Engineer: The target is a DUF86 domain-containing protein from Nitrosomonadales.

Target sequence: MKPHLQLIASRLSQLERLRAYLLHSTGKIEQCGMLQKSPAVYSLDDSNNLAAFRMRVSEFQEHLGKLLASIAREEEVEYSGFSDVLAFAEKSGIIASESVWKEIREIRNQINHEYEDDPDALTVILKKMVTCIPALLEWETGARNYCAAKFGLDDSAS

Starting minibinder: SEEERKRRLEEKKAEMKPAIEKAMEKAPPGSRNILENAISVLESVISRGHAMGLKEYLGALIDIVELSPEEKEELRRELERVFPR

Predicted structure:
């Protein structure tokens, strides 16, 4: 296998693991009722679940972005910044919208702030981030399908 | 067309939301909260003009809610029917 295709396959395998972690952490946020209670009364376990969720969202979108950039390079797309990678991904049908990607990145940045002085603000941002999880999952699926169709790469576990 | 795509998305919401609401009626309080959040996510994603990732997200929630196996399978069947891909 060509070295650049090996890199793409490796990133697909990593994202499959990160997908499982993200879904698990999202489920914990919801199962523990963390969207329905004040962060001011979060238990130590709730606080750990929040930390894991913050990390898993950030890791997933970051690594998905690296995969998209690798795909663009394999397709010989010349780009000077990540917005060009997003434009390519949108044109190719991997992501539905560059603007939605950037919106979700902003929400991700917001959820990583500390809100000790305004716990209600954290709840609002946490709810927003949970509504974004489906888009992140679909983009990974889209990138995986693109790689299978264009490069013959299929390392899906399911 | 964009108008046809929007119509299809509203149809998906109109089909999936009642199935989740029916499950909420049978669910204990903790699972009811999960299903209520699922409706909120469904509406938010569709209002943004997408159905992206809803199948996988809703599938994961069905796995964790405290419903009978038969009730979960009914929800999964409806999920597959509304979001076949």
């Amino acid at each position: 296998m060509k070295p650049h295709l090996q890199l793409i396959a490796s990133r697909l395998s990593q994202l499959e693991r990160l997908r499982a972690y993200l879904l698990h952490s999202t489920g914990k946020i919801e199962q523990c009722g963390m969207l329905q209670k004040s962060p001011a009364v979060y238990s130590l376990d709730d606080s750990n679940n929040l930390a894991a969720f913050r990390m898993r969202v950030s890791e997933f979108q970051e690594h998905l972005g690296k995969l998209l950039a690798s795909i663009a390079r394999e397709e010989e797309v010349e780009y000077s910044g990540f917005s060009d990678v997003l434009a390519f991904a949108e044109k190719s049908g991997i992501i539905a919208s560059e603007s939605v990607w950037k919106e979700i990145r902003e929400i991700r940045n917001q959820i990583n702030h500390e809100y000790e002085d305004d716990p209600d603000a954290l709840t609002v941002i946490l709810k927003k981030m949970v509504t974004c999880i489906p888009a992140l999952l679909e983009w990974e699926t889209g990138a995986r399908n693109y790689c299978a169709a264009k490069f013959g790469l299929d390392d899906s576990a399911s | 067309s964009e108008e046809e795509r929007k119509r299809r998305l509203e149809e998906k919401k109109a089909e999936m939301k009642p199935a989740i609401e029916k499950a909420m009626e049978k669910a204990p309080p903790g699972s009811r909260n999960i299903l209520e959040n699922a409706i909120s996510v469904l509406e938010s994603v569709i209002s943004r003009g997408h159905a992206m990732g809803l199948k996988e997200y809703l599938g994961a929630l069905i796995d964790i809610v405290e419903l009978s196996p038969e009730e979960k399978e009914e929800l999964r069947r409806e999920l597959e029917r509304v979001f076949p891909r």

Analyst: All structures and binding effects here are computed predictions, not experimental measurements.

Engineer: What does the binder mutation I34L do?

Analyst: I34, on the binder's second helix, rests against target E30 and Q31. Leucine is predicted to impair binding severely. The mutant cannot be placed reliably, so a need for isoleucine's particular branching is only an inference.

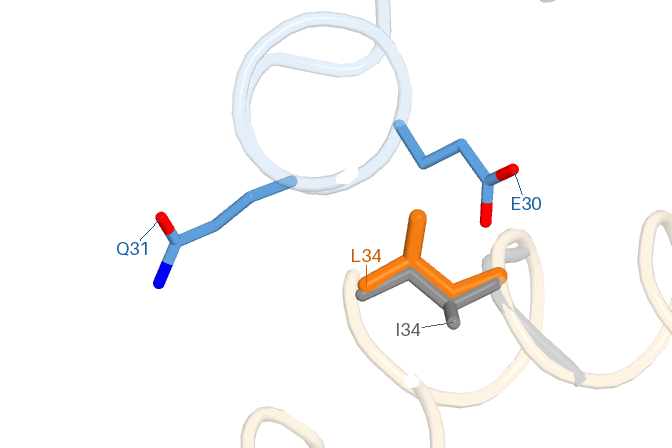
I34L overlaid on the reference pose, with the old side chain gray, the new one orange, and target E30 and Q31 blue. Here and below, any dashes link polar atoms that lie close in one sampled model; the discussion ignores those that don't recur across predictions.

Engineer: And Y57F, on the third helix?

Analyst: Y57 hydrogen-bonds to target E30 and lies against P134. The modelled interface deteriorates sharply, leaving no dependable pose. Phenylalanine lacks only the hydroxyl, which suggests that the bond to E30 matters.

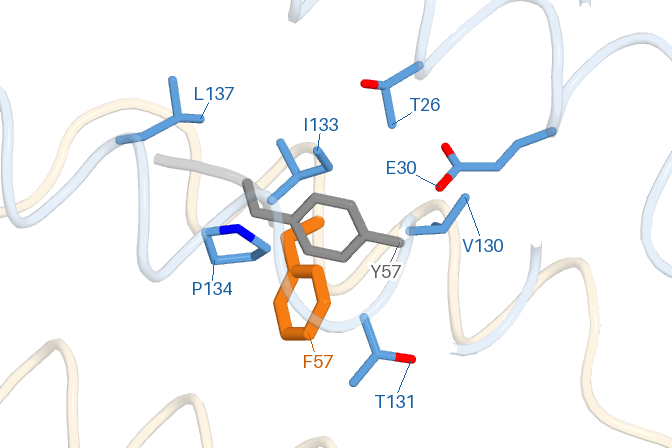
Y57F with target E30, I133 and P134.

Engineer: What about L61F, one turn along?

Analyst: L61 only grazes target E30. Phenylalanine is predicted to impair binding. Its placement is uncertain, but a bulky nonpolar ring may be a poor neighbour for a carboxylate.

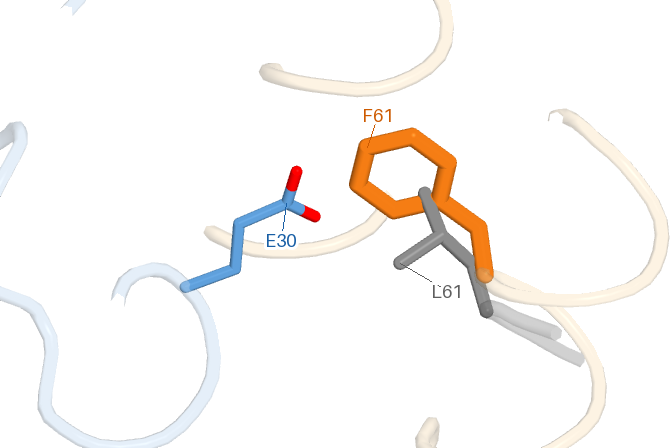
L61F overlaid on the reference pose beside target E30.

Engineer: Suppose S44V, L61H and V65L come together.

Analyst: S44 touches target T131, L61 grazes E30, and loop residue V65 has no stable contact. The modelled interface improves greatly, and this mutant becomes the reference. V44 still meets T131, H61 hydrogen-bonds to E30, and L65 stays unengaged, while binder M52 loses target A96, A135 and W139. The new bond plausibly helps, but no single mutation can be credited.

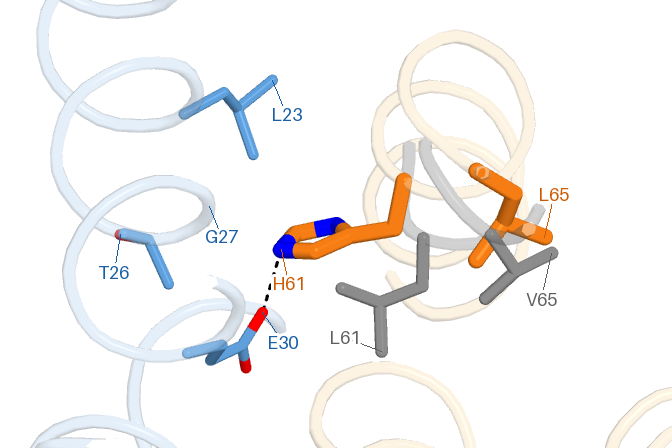
L61H and V65L with target T26, G27 and E30.

Engineer: How does N37I fare on that background?

Analyst: N37, on the second helix, touches target E30 and hydrogen-bonds to it here. Isoleucine is predicted to impair binding greatly. No convincing pose emerges, perhaps because a hydrocarbon cannot replace the amide's polar interactions.

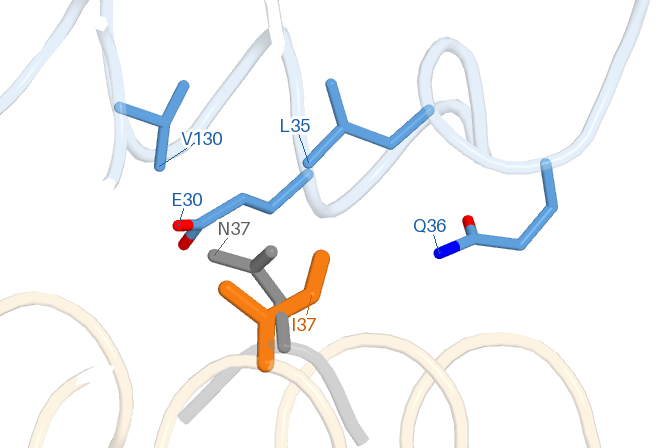
N37I with target E30, L35 and Q36.

Engineer: And N33Y, on the same helix?

Analyst: Binder N33 sits against G33 in a target loop. The modelled interface deteriorates badly. The arrangement is unresolved, though tyrosine may be too large so near the target's backbone.

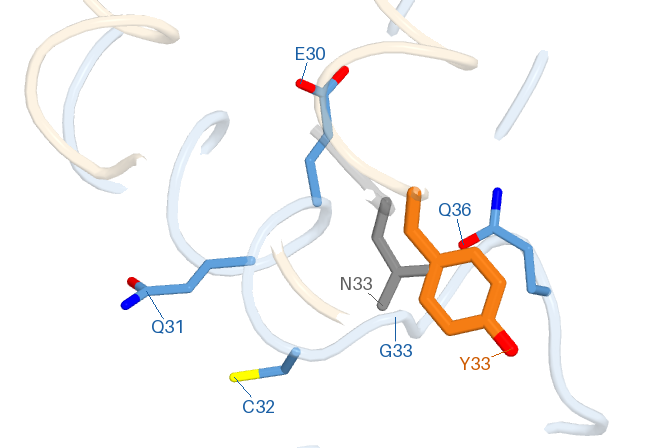
N33Y with target Q31, G33 and Q36.

Engineer: What about N33T with R48K and I64V?

Analyst: N33 meets target G33, I64 meets target G27, and R48 has no persistent partner in this reference. The combination is predicted to impair binding severely. With no trustworthy pose, the cause cannot be assigned.

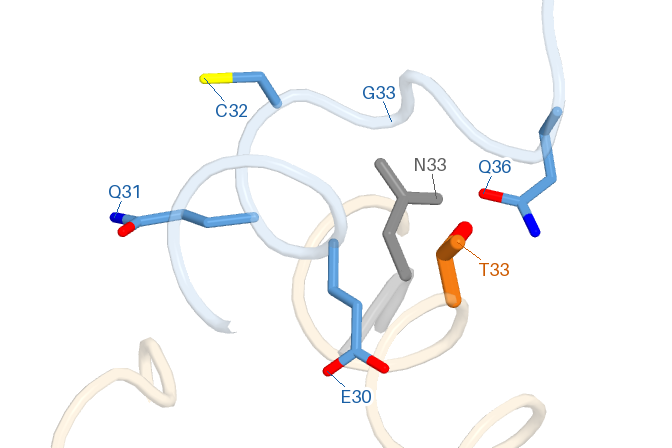
N33T with target Q31, G33 and Q36.

Engineer: What happens with H50M?

Analyst: H50, in the loop between the second and third helices, makes no lasting target contact. Methionine is predicted to improve binding and joins the reference. It brushes target A135 and E138, so its flexible, nonpolar chain may settle more easily against that helix.

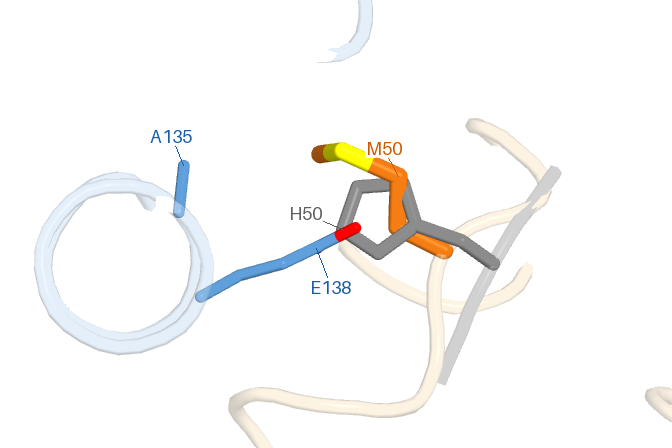
H50M with target A135 and E138.

Engineer: And N37K?

Analyst: N37 lies against target E30. The modelled interface deteriorates greatly, with no reliable placement. Although lysine's charge complements E30, its length may not suit the space.

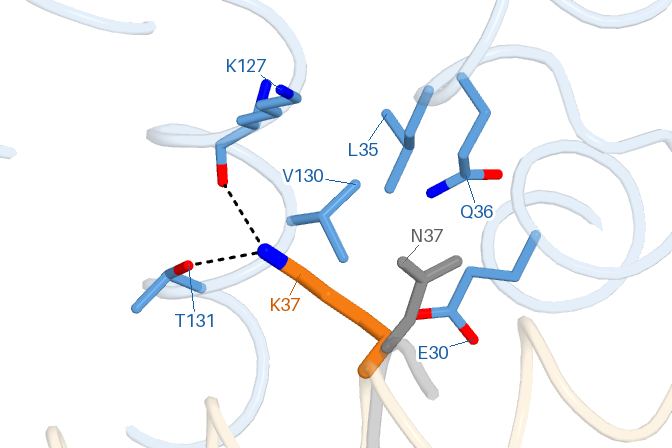
N37K with target E30, Q36 and K127.

Engineer: How about Y57W?

Analyst: Y57 bonds to target E30 and contacts I133 and P134. Tryptophan is predicted to impair binding severely. It keeps both nonpolar contacts and adds target L137, but the E30 bond disappears, and binder E56 stops packing against target R19 and L137. As with phenylalanine, a ring without the hydroxyl seems insufficient.

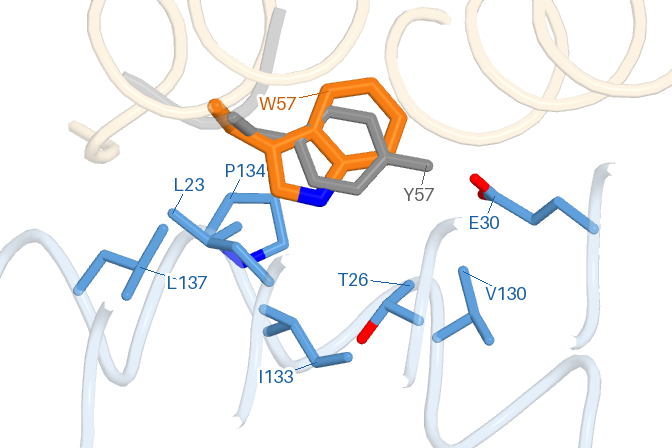
Y57W with target E30, I133, P134 and L137.

Engineer: What does E66L do?

Analyst: E66, in the loop after the third helix, lightly touches target Q31. The modelled interface deteriorates sharply. Leucine has no regular target partner, and losing so faint a contact does not explain so large an effect.

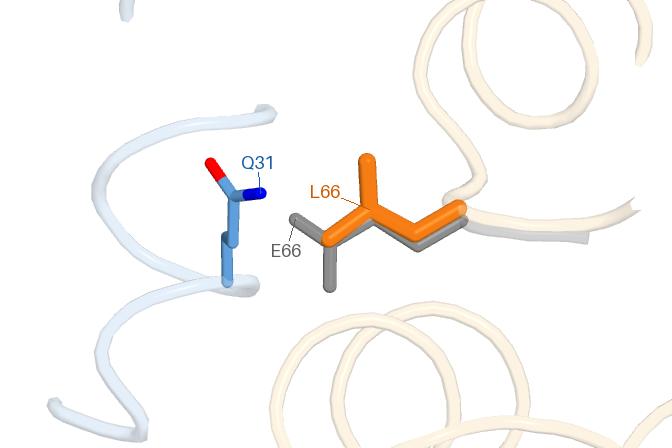
E66L beside target Q31.

Engineer: And the charge reversal E56R?

Analyst: E56, on the third helix, lies against target R19 and L137 and forms a salt bridge with R19. Predicted binding is essentially unchanged, so the reference keeps E56. Arginine gains a salt bridge to target E140 and a hydrogen bond to T141, and binder M52 adds a backbone bond to target E138. Repulsion from nearby target R19 and R144 may cancel those gains.

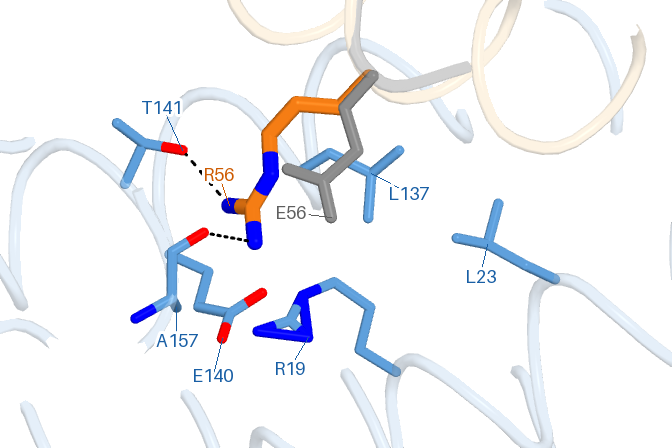
E56R with target R19, L137, E140 and T141.

Engineer: What about N37H, M52R and E56D together?

Analyst: N37 contacts target E30, M52 contacts E138 and T141, and E56 contacts R19 and L137. This mutant is predicted to impair binding greatly. H37 adds target L35 and V130, and R52 gains a salt bridge and backbone bond to E138. D56 keeps the R19 bridge but loses L137, while binder V41 loses V130. Disturbed packing may outweigh the additions, though the mutations cannot be separated.

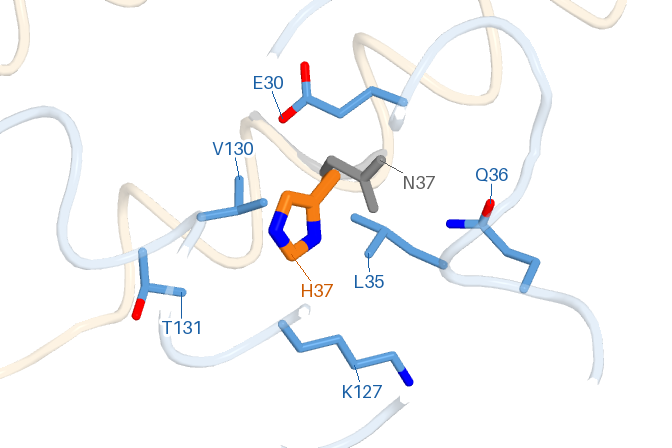
N37H with target E30, L35 and V130.

Engineer: And L54E?

Analyst: L54, on the third helix, skims target P134. The modelled interface deteriorates severely, and the pose is uncertain. A charge may be costly beside that nonpolar ring, or may unsettle the binder's own packing.

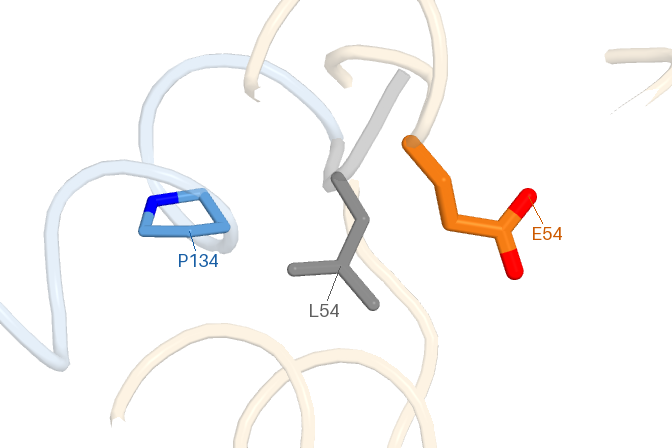
L54E overlaid on the reference pose beside target P134.

Engineer: How do N37Y, H61N and I64H fare together?

Analyst: N37 and H61 both touch target E30, H61 with a hydrogen bond, and I64 covers target G27. The set is predicted to impair binding greatly. No dependable structure shows why, although it changes two of E30's partners at once.

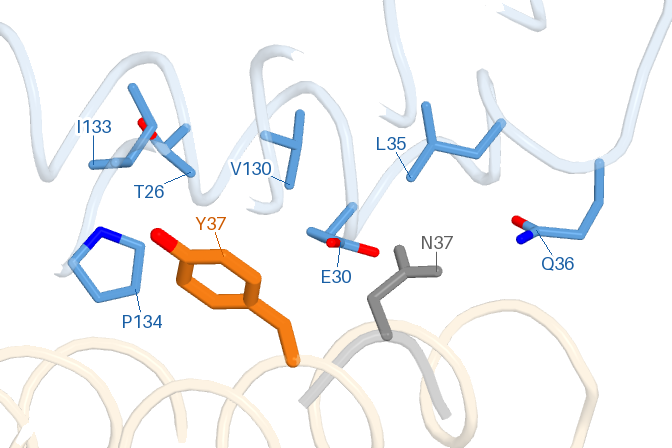
N37Y with target E30, L35, Q36 and V130.

Engineer: And R48L with M52L and I64M?

Analyst: Here R48 forms a salt bridge with target E103, M52 meets E138 and T141, and I64 meets G27. The modelled interface deteriorates. M64 spreads across target H24, G27 and K28, and binder H61 gains T26. However, L48 loses the bridge, L52 only skims its partners, and binder V41 loses target V130. Those losses probably outweigh the gains.

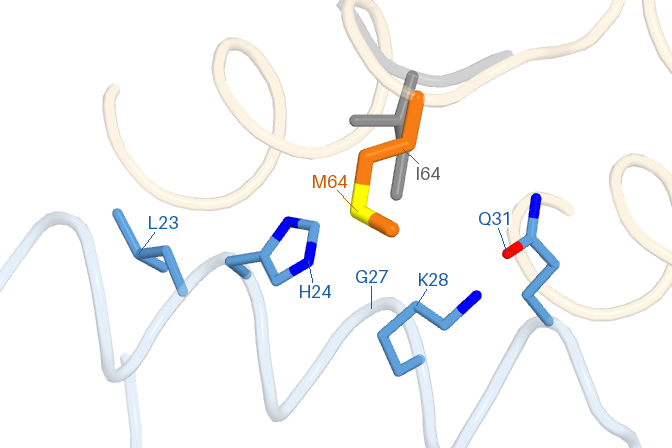
I64M with target H24, G27 and K28.

Engineer: What does V45A do?

Analyst: V45, on the second helix, rests against target P134. Alanine is predicted to improve binding and is kept. A45 still touches P134, binder M50 now nestles against P134 and E138, and M52 gains a backbone bond to E138, although binder N33 loses one to the backbone of target Q31. The smaller side chain may let the neighbouring loop sit closer.

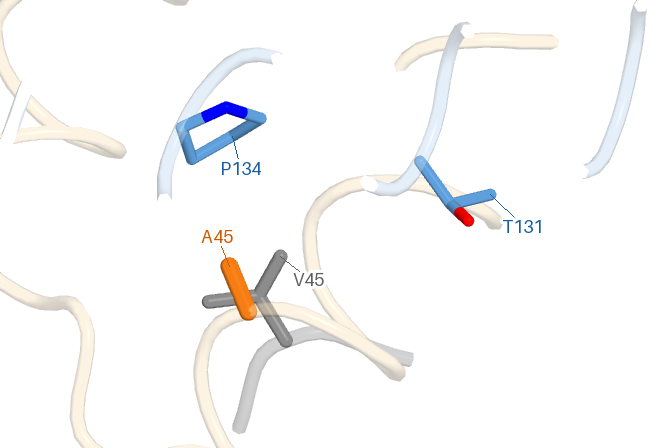
V45A with target T131 and P134.

Engineer: Which design ranks highest overall?

Analyst: The one carrying S44V, V45A, H50M, L61H and V65L, which together are predicted to improve binding greatly over the start, with a confidently modelled interface.

Its sequence: SEEERKRRLEEKKAEMKPAIEKAMEKAPPGSRNILENAISVLEVAISRGMAMGLKEYLGAHIDILELSPEEKEELRRELERVFPR

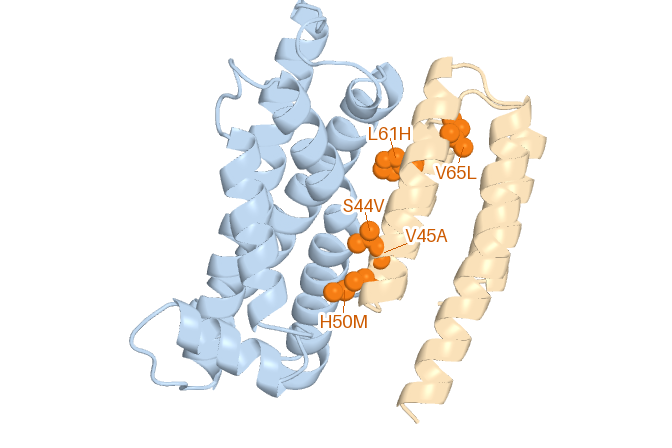
The final complex, with the target pale blue, the binder pale orange, and side chains that differ from the start as orange spheres.

Engineer: So what does this target want from a binder?

Analyst: The predictions favor polar partners around target E30: tyrosine at binder position 57 and histidine at 61 for hydrogen bonds, with asparagine at 37, which also bonds to target Q36. Nearby, they favor keeping binder N33 and I34, with I64 against target G27.

Along target V130 to W139, they favor compact nonpolar side chains in binder V41, V44 and A45, plus a flexible methionine at 50. Binder M52 and G53 make backbone bonds to target E138, while R48 and E56 pair with target E103 and R19, though position 56 also tolerates arginine.

They disfavor removing the Y57 hydroxyl, replacing N37 with nonpolar or longer side chains, putting tyrosine at 33 or phenylalanine at 61, adding negative charge at 54, and exchanging E66 for leucine. Extra contacts alone do not ensure better predicted binding when existing ones are given up.